Edits to an antibody Fv against a bacterial STAS domain-containing protein

Target sequence: MLKITRVTGTGTTTLMVSGRIRAEELPDLRRSVEAEPTRDVVLDLSEVSLVDVEVVRFLLHCEMQGIRLAHCPAYVREWMVREKRPP

Starting Fv, numbered sequentially along each chain: VH: QVQLQESGGGLVQPRGSLKLSCAASGFTFDDPYSNWVRQAPGKGLEWVARIIISDGVAATYYADSVRDRFTISRDDSQSMLYLQMNNLKTEDTGIYYCVRLHGQGKTDYWGQGTTLTVSS VL: DIQLTQSPSSLAVSAGEKVTMNCKSSQNYNEGGYPFNYLAWYRQKPGQSPKLLIYWNSYRASGVPDRFTGSGSGTDFTLTISSVQAEDLAVYYCKQVDITTTFGGGTKLEIK

Folding the sequences together gives this model.
């Protein structure tokens, strides 16, 4: 189950993302990031347990577009590297 | 004042090499996302390369037209971005802009450009 | 790679008129796990570097006048200038980011 906790600092909002993230939960995550148009967003992934391929692609695109990923689990980072190459 | 200044452009023969530099001044440069964008004479904008610093590690990305010929790099201790260009072709001719993202794309900074001409 | 097609390639209007220009993407951002519509609009005045006008499809960059509005979704995006002024003479580019970055071919705006 996806849980998002917002921690607001000076100029930065950290979204603490926890639990299992599946493709059907991406709209909620997307909306949480979009709610911060005047602040820099960081996605903290330290409490993420499981992701699927659509979530990995989402995280890759987030990073490509300037959203920082903090504490990304090693297996997720490795999977993102594999998804970086076009089919 | 925040400024990006490109340098190192000039006239080069085909198959030659050249290294472009971009110096940042006017603020502490902590942005992890840097790009080179070029513009051929009378033409539109074309993205060339990107470097991202993530968790202290650099990842580089290139347009197909320059892959294996161009290398992007940066030196954060000197606030410098570089583009090493090898095996130059006449179609590489244009103005090269240094572009740095700020605020996750809500603002960006562009240099004034440096001109590369590749001609025999 | 994403392809961006801008239309029209050029147009001329009188000061005070409303201008609409379009950008069509080969990729539907509502598909394929894309996080956001990160479409941006840039203005390049003659002899100058490009300047960011619109980020994230519809947000105005700092210092950009209210007459500039970005909108759209899916594959079809629009930049609107509600009342064109003389200083709006420029070429306008859309941009999208995937693994690579793509610019549209540009729309040249002339003032009669």
């Amino acid at each position: 189950m996806l849980k998002i906790t917002r921690v607001t600092g000076t100029g930065t909002t950290t979204l603490m993302v926890s639990g299992r993230i599946r493709a059907e939960e991406l709209p909620d995550l997307r909306r949480s990031v979009e709610a911060e148009p005047t602040r820099d967003v960081v996605l903290d992934l330290s409490e993420v347990s499981l992701v699927d391929v659509e979530v990995v692609r989402f995280l890759l695109h987030c990073e490509m577009q300037g959203i920082r990923l903090a504490h990304c689990p090693a297996y997720v980072r490795e999977w993102m590297v594999r998804e970086k190459r076009p089919p | 004042q925040v400024q990006l200044q490109e340098s190192g452009g000039g006239l080069v023969q085909p198959r030659g090499s050249l290294k472009l530099s971009c110096a940042a001044s006017g603020f502490t440069f902590d942005d992890p996302y840097s790009n080179w964008v070029r513009q051929a004479p009378g033409k539109g904008l074309e993205w060339v390369a990107r470097i991202i610093i993530s968790d202290g590690v650099a990842a580089t990305y290139y347009a197909d037209s320059v892959r294996d010929r161009f290398t992007i790099s940066r030196d954060d201790s000197q606030s410098m971005l570089y583009l090493q260009m090898n095996n130059l072709k006449t179609e590489d001719t244009g103005i090269y802009y240094c572009v740095r993202l700020h605020g996750q794309g809500k603002t960006d900074y562009w240099g004034q450009g440096t001109t590369l001409t590749v001609s025999s | 790679d994403i392809q961006l097609t801008q239309s029209p390639s050029s147009l001329a209007v009188s000061a005070g008129e409303k201008v609409t220009m379009n950008c069509k993407s080969s990729q539907n951002y509502n598909e394929g796990g894309y996080p956001f519509n990160y479409l941006a609009w840039y203005r390049q005045k003659p002899g100058q570097s490009p300047k960011l006008l619109i980020y994230w499809n519809s947000y105005r960059a700092s210092g950009v006048p209210d007459r500039f509005t970005g909108s759209g979704s899916g594959t079809d995006f629009t930049l609107t200038i509600s009342s064109v002024q003389a200083e709006d003479l420029a070429v306008y580019y859309c941009k999208q980011v995937d693994i690579t970055t793509t610019f549209g071919g540009g729309t040249k705006l002339e003032i009669k």

All structures and binding effects described here were computed, not measured.

With light-chain F36L in place, predicted binding stayed about level. In this CDR-L1 position, phenylalanine had packed against target Arg30, Val33 and Glu34, and the smaller leucine kept Val33 and Glu34. The aromatic ring seemed dispensable in this pose, and the starting design remained the current lead.

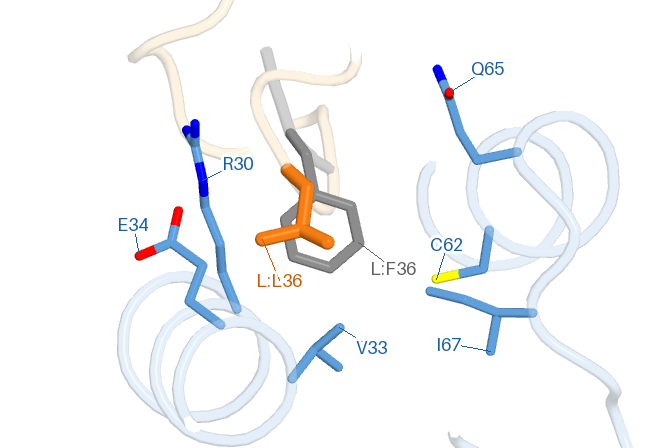
Light-chain F36L near target Arg30, Val33 and Glu34, with the old side chain gray, the new one orange and target residues blue. Dashes in these pictures mark polar contacts in a single prediction; a bond that most other predictions lack is treated as absent in the text.

Predicted affinity for the heavy-chain Y33P mutant stayed roughly the same. The CDR-H1 tyrosine had hydrogen-bonded to the backbone of target Glu63 and rested against Glu63 and Gly66. Proline, which cannot donate a hydrogen bond, retained only Gly66. A new contact between heavy-chain Leu101 and target Gln65 may have compensated. The edit was not kept.

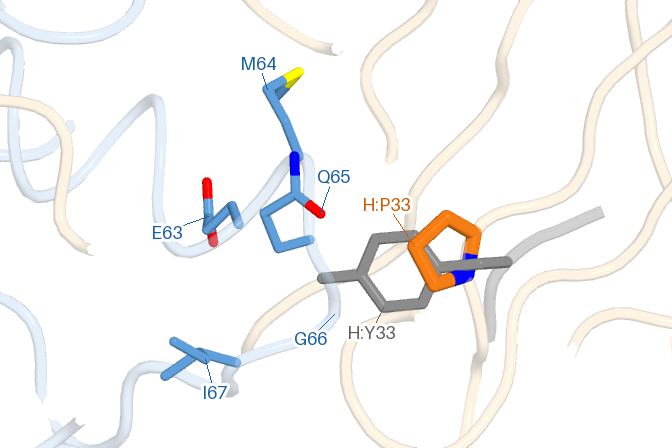
Heavy-chain Y33P beside target Glu63 and Gly66.

Against the current lead, heavy-chain S54D + A59D + light-chain I99V lost on predicted binding. In CDR-H2, Asp54 and Asp59 formed salt bridges with target Arg77 and Lys84, respectively. However, Asp54 also put a negative charge beside target Glu63, to which the serine had hydrogen-bonded. In CDR-L3, Val99 touched target Lys84 instead of Leu60. Charge repulsion was a plausible cost, though no edit was isolated, and all were dropped.

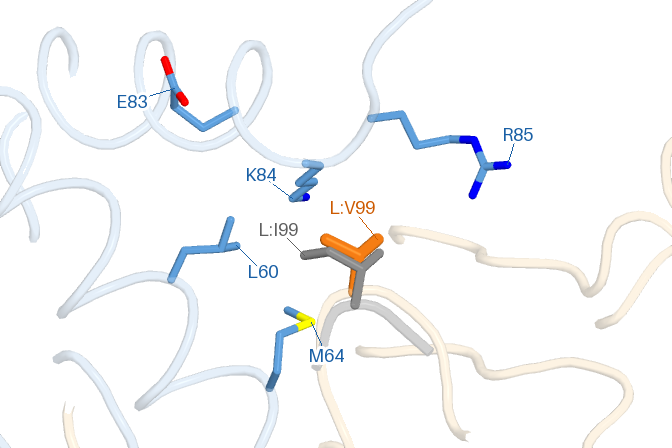
Light-chain I99V near target Leu60 and Lys84.

In the model, heavy-chain Q104F appeared to leave the binder better at binding the target. The CDR-H3 glutamine had lain against target Asp40, Val41, Gly66 and Ile67, hydrogen-bonding to the backbone of Val41 and Gly66. Phenylalanine kept only Ile67, while light-chain Tyr34 gained target Arg57 and light-chain Phe36 gained target His61. Burying a nonpolar ring may have been worth more than the polar bonds, although the contacts alone did not explain the gain. This mutant became the current lead.

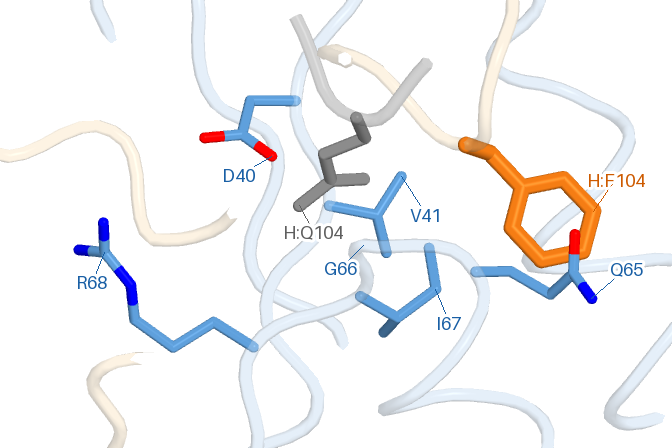
Heavy-chain Q104F among target Asp40, Val41, Gly66 and Ile67.

Adding heavy-chain I52F + K106H was expected to make binding much weaker. Phe52 in CDR-H2 covered the same target residues as isoleucine, Glu63 and Met64. In CDR-H3, Lys106 had bonded to the backbone of target Glu36, whereas histidine bonded to that of Pro37 and Thr38. The light chain also lost contacts with target Glu34, Arg57 and His61. Either the added bulk or the loss of a flexible positive side chain could have been responsible, and neither edit was kept.

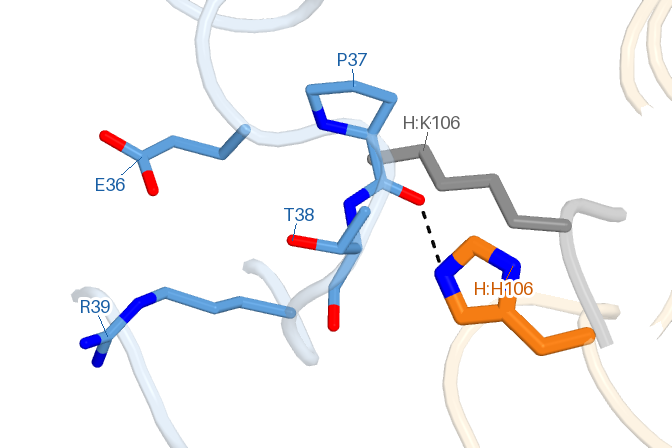
Heavy-chain K106H along target Glu36, Pro37 and Thr38.

With light-chain I99F in place, predicted binding fell sharply. Isoleucine had packed on target Leu60 and Lys84, and the ring extended this to Met64 and Arg85. Meanwhile, light-chain Tyr34 lost target Arg57, and light-chain Phe36 lost target His61 and Gln65. In this background, the extra bulk may have come at the expense of CDR-L1 packing. The current lead stood.

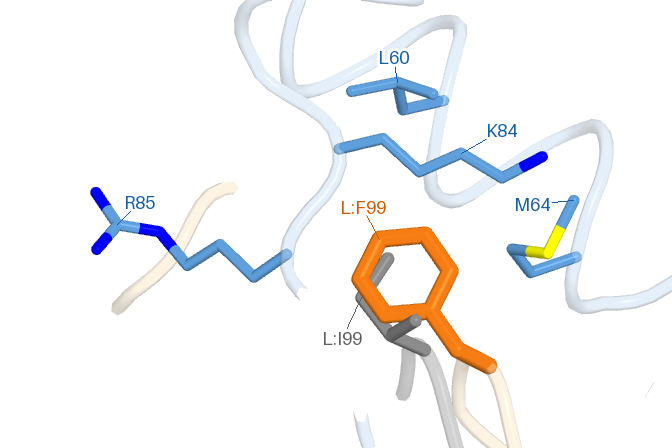
Light-chain I99F against target Leu60, Met64, Lys84 and Arg85.

Predicted affinity for the light-chain N30L + G32D + F36I mutant went down steeply. Within CDR-L1, neither Leu30 nor Asp32 made a stable contact. Phe36 had by now been nestled among target Arg30, Phe58, His61, Cys62 and Gln65, but isoleucine reached only Glu34. That lost packing was a possible cause, as was replacing a flexible glycine in the loop. The edits were discarded.

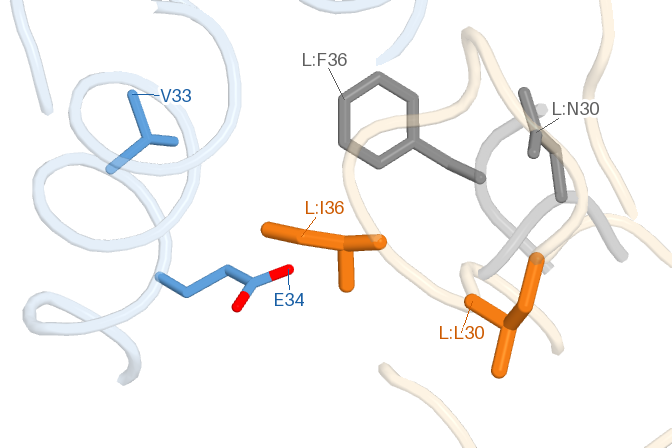
Light-chain F36I + N30L with target Val33 and Glu34, the old binder overlaid on the new pose.

Against the current lead, heavy-chain D30S + I52W + light-chain Y29N was predicted to bind less well. Heavy-chain position 30 and light-chain position 29 only grazed the target before and after. Trp52 hydrogen-bonded to target Glu63 and reached Leu60 and Lys84, but gave up Met64, and heavy-chain Ser54 lost its own bond to Glu63. The large ring may simply have displaced useful contacts, though its effect was not isolated. Nothing was carried forward.

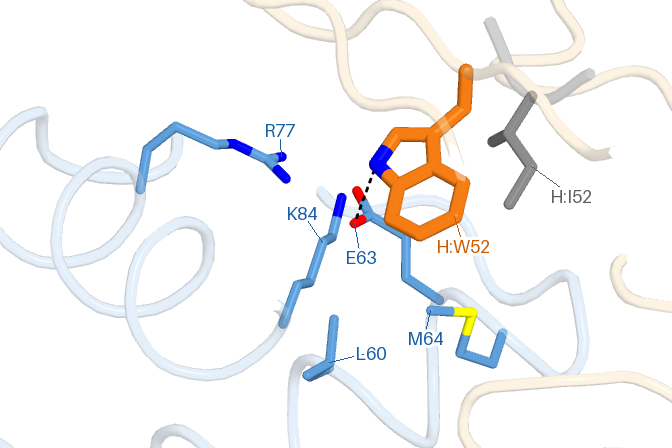
Heavy-chain I52W among target Leu60, Glu63, Met64 and Lys84.

In the model, heavy-chain Y33N + light-chain F36L appeared to improve binding. Tyr33 had bonded to the backbone of target Met64, and the compact asparagine amide bonded to that of both Glu63 and Met64. Leu36 kept only target Phe58 from the ring's contacts. The pose shifted, bringing heavy-chain Asp55 to target Ala70 and the backbone of Cys72. Smaller side chains may have allowed a better seating, but F36L had been tested alone only in an earlier background, so credit could not be divided. The pair entered the current lead.

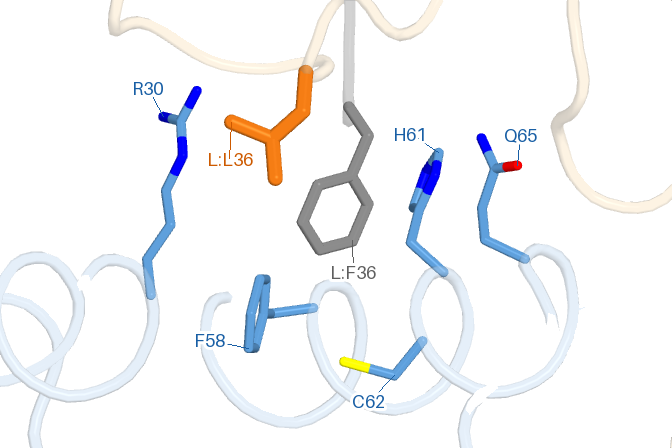
Light-chain F36L near target Arg30, Phe58, His61 and Gln65.

Adding heavy-chain S54W + light-chain D98H was predicted to weaken binding greatly. Ser54 had hydrogen-bonded to target Arg77 and the backbone of Leu69. Tryptophan instead bonded to target Glu63 and spread over Leu60, Arg77, Met80 and Val81. In CDR-L3, histidine lost the hydrogen bond from Asp98 to target His61. The pose moved, and heavy-chain Asp55 let go of target Ala70, His71 and Cys72. Broader packing apparently could not replace these polar anchors, and the mutant was set aside.

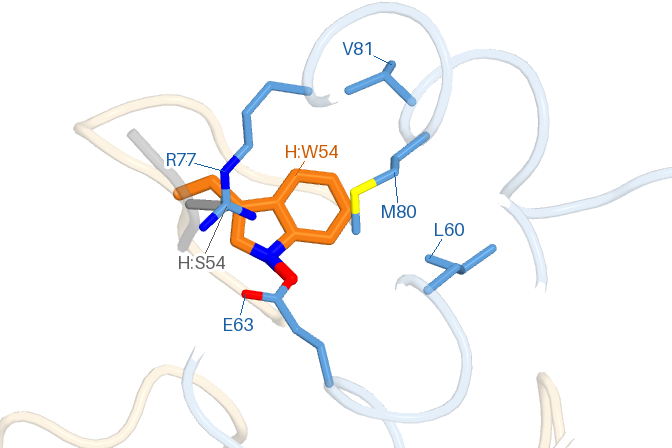
Heavy-chain S54W with target Leu60, Glu63, Arg77, Met80 and Val81, the old binder overlaid on the new pose.

With heavy-chain F29T + F104H + light-chain Y38T in place, computed binding fell. Heavy-chain position 29 stayed clear of the target. Phe104 had sat among target Val33, Glu34, Phe58, Cys62, Gln65 and Ile67, whereas the more polar histidine turned to the backbone of Glu36 and Arg39, keeping Ile67. Thr38 in CDR-L1 lost the tyrosine's hydrogen bond to target Glu34, and the pose shifted. Either loss could have mattered, and the current lead was unchanged.

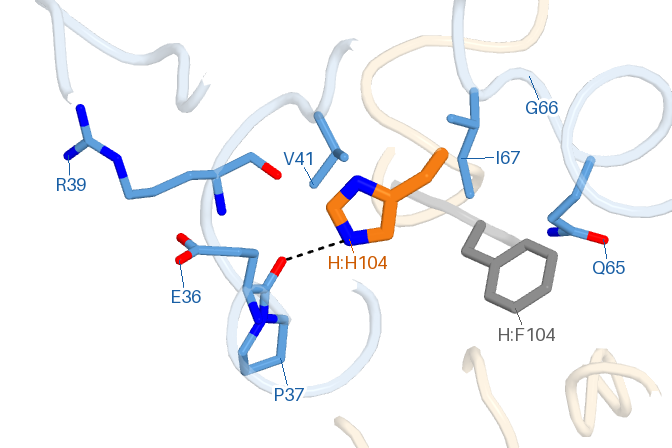
Heavy-chain F104H near target Glu36, Arg39, Gln65 and Ile67.

Predicted affinity for the heavy-chain K106R mutant dropped markedly. Lysine had bonded to the backbone of target Glu34 and Glu36. Arginine kept the Glu36 bond and leaned on target Pro37. With charge preserved, the broader guanidinium group may have fitted this backbone less well, but the modest contact change hardly explained so large a loss. Lysine was retained.

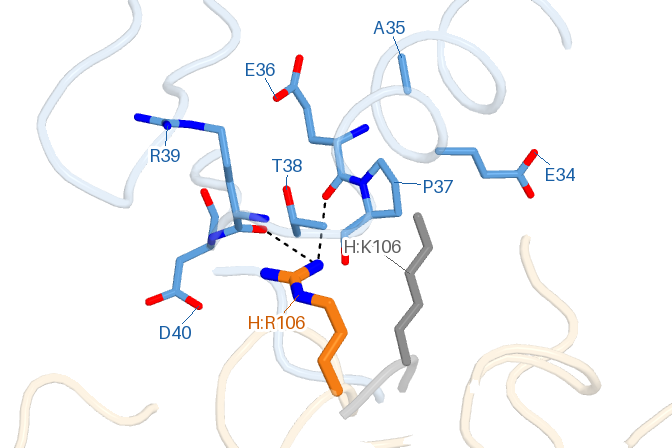
Heavy-chain K106R beside target Glu34, Glu36 and Pro37.

Against the current lead, heavy-chain H102R + K106R lost on predicted binding. In CDR-H3, Arg102 turned the histidine's hydrogen bond with target Asp40 into a salt bridge. Arg106 bonded to the backbone of target Glu34 but not Glu36, and heavy-chain Phe104 lost its backbone bond to target Gln65. The loss was smaller than with K106R alone, suggesting that Arg102 offset part of it. The pair was not adopted.

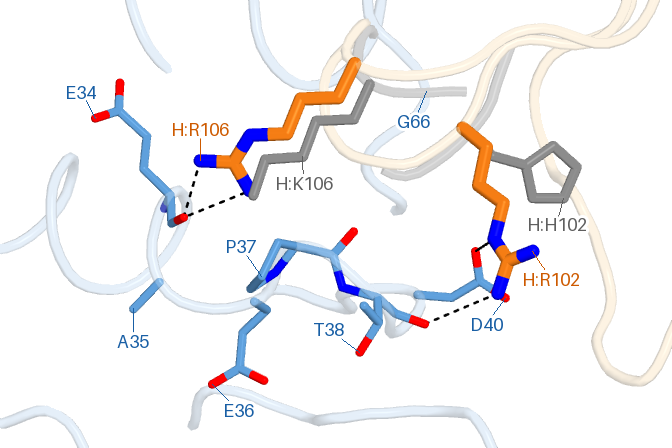
Heavy-chain H102R + K106R near target Glu34, Glu36, Pro37 and Asp40.

In the model, heavy-chain H102R + T107F + light-chain I99F appeared to strengthen binding. Arg102 again formed the salt bridge with target Asp40, while CDR-H3 position 107 had no lasting contact as either residue. Phe99 added target His61 and Met64 to the isoleucine's Leu60 and Lys84. In a shifted pose, heavy-chain Gly103 bonded backbone to backbone with target Gly66, and heavy-chain Phe104 exchanged target Phe58 for Pro37 and Val41. Since I99F alone had fared badly earlier, its effect seemed to depend on its surroundings. No single edit could be credited, and together they became the current lead.

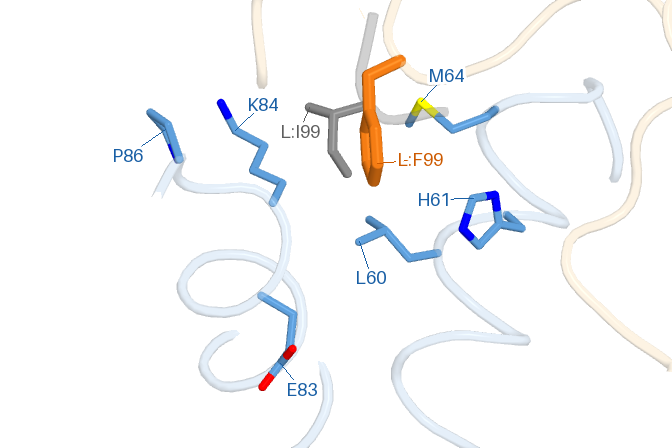
Light-chain I99F against target Leu60, His61, Met64 and Lys84.

Adding light-chain P35R was expected to make little difference to binding. The CDR-L1 proline had only brushed target Arg30 and His61. Arg35 packed on His61 and bonded through its backbone to Arg30, but light-chain Tyr34 lost a hydrogen bond to target Glu54. These changes may have cancelled, and proline stayed.

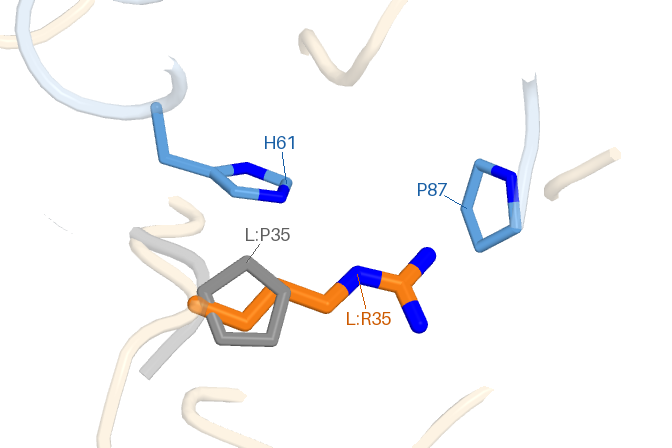
Light-chain P35R near target His61.

With heavy-chain F104S in place, predicted binding fell. The ring had packed among target Val33, Glu34, Pro37, Val41 and Ile67, and the residue's backbone had bonded to Gln65. Serine offered only a hydrogen bond to the backbone of Pro37, and light-chain Tyr34 lost target Glu54 and Arg57. As with glutamine and histidine, a polar side chain seemed less suited to this largely nonpolar patch. The edit was not kept.

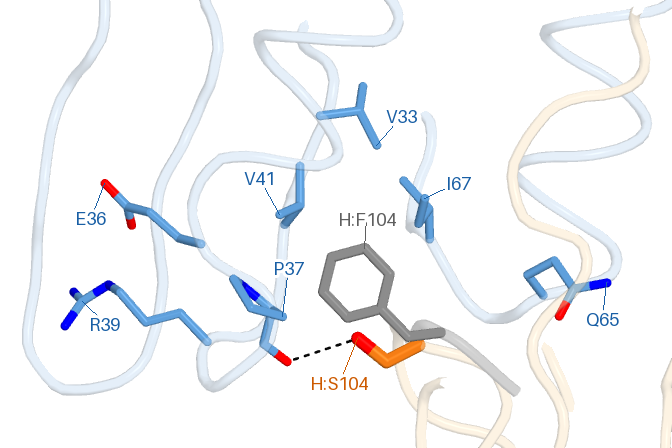
Heavy-chain F104S among target Val33, Pro37, Val41 and Ile67.

The best design overall carried heavy-chain Y33N + H102R + Q104F + T107F and light-chain F36L + I99F. It had a confidently modelled interface and was predicted to bind far better than the starting Fv.

Final sequence: VH: QVQLQESGGGLVQPRGSLKLSCAASGFTFDDPNSNWVRQAPGKGLEWVARIIISDGVAATYYADSVRDRFTISRDDSQSMLYLQMNNLKTEDTGIYYCVRLRGFGKFDYWGQGTTLTVSS VL: DIQLTQSPSSLAVSAGEKVTMNCKSSQNYNEGGYPLNYLAWYRQKPGQSPKLLIYWNSYRASGVPDRFTGSGSGTDFTLTISSVQAEDLAVYYCKQVDFTTTFGGGTKLEIK

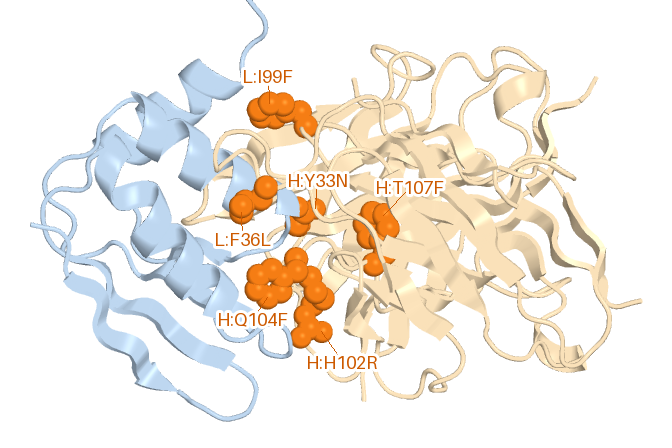
The final complex, with the target pale blue, the binder pale orange and side chains that differ from the start as orange spheres.

The predictions favored a CDR-H3 with a large nonpolar ring at heavy-chain 104, against target Val33, Pro37, Val41 and Ile67. This was the best-supported preference. Around it, they favored heavy-chain Arg102 paired with target Asp40, and heavy-chain Gly103 and Gly105 bonding to the backbone of target Gly66 and Gln65. Lysine was preferred at heavy-chain 106, although it had no steady contact in the final pose.

Elsewhere, the favored design used small polar side chains at heavy-chain 33, 54 and 55 to meet the target backbone at Glu63, Met64, Leu69 and Cys72. Light-chain Leu36 packed on target Phe58 and Cys62, and light-chain Tyr38 hydrogen-bonded to target Glu34. Light-chain Phe99 covered target Leu60 and Met64, but was favored only in combination with other edits.

The predictions argued against polar residues at heavy-chain 104 and arginine at heavy-chain 106. On weaker evidence from combined edits, they also disfavored bulky aromatics at heavy-chain 52 or 54 and an acidic side chain beside target Glu63.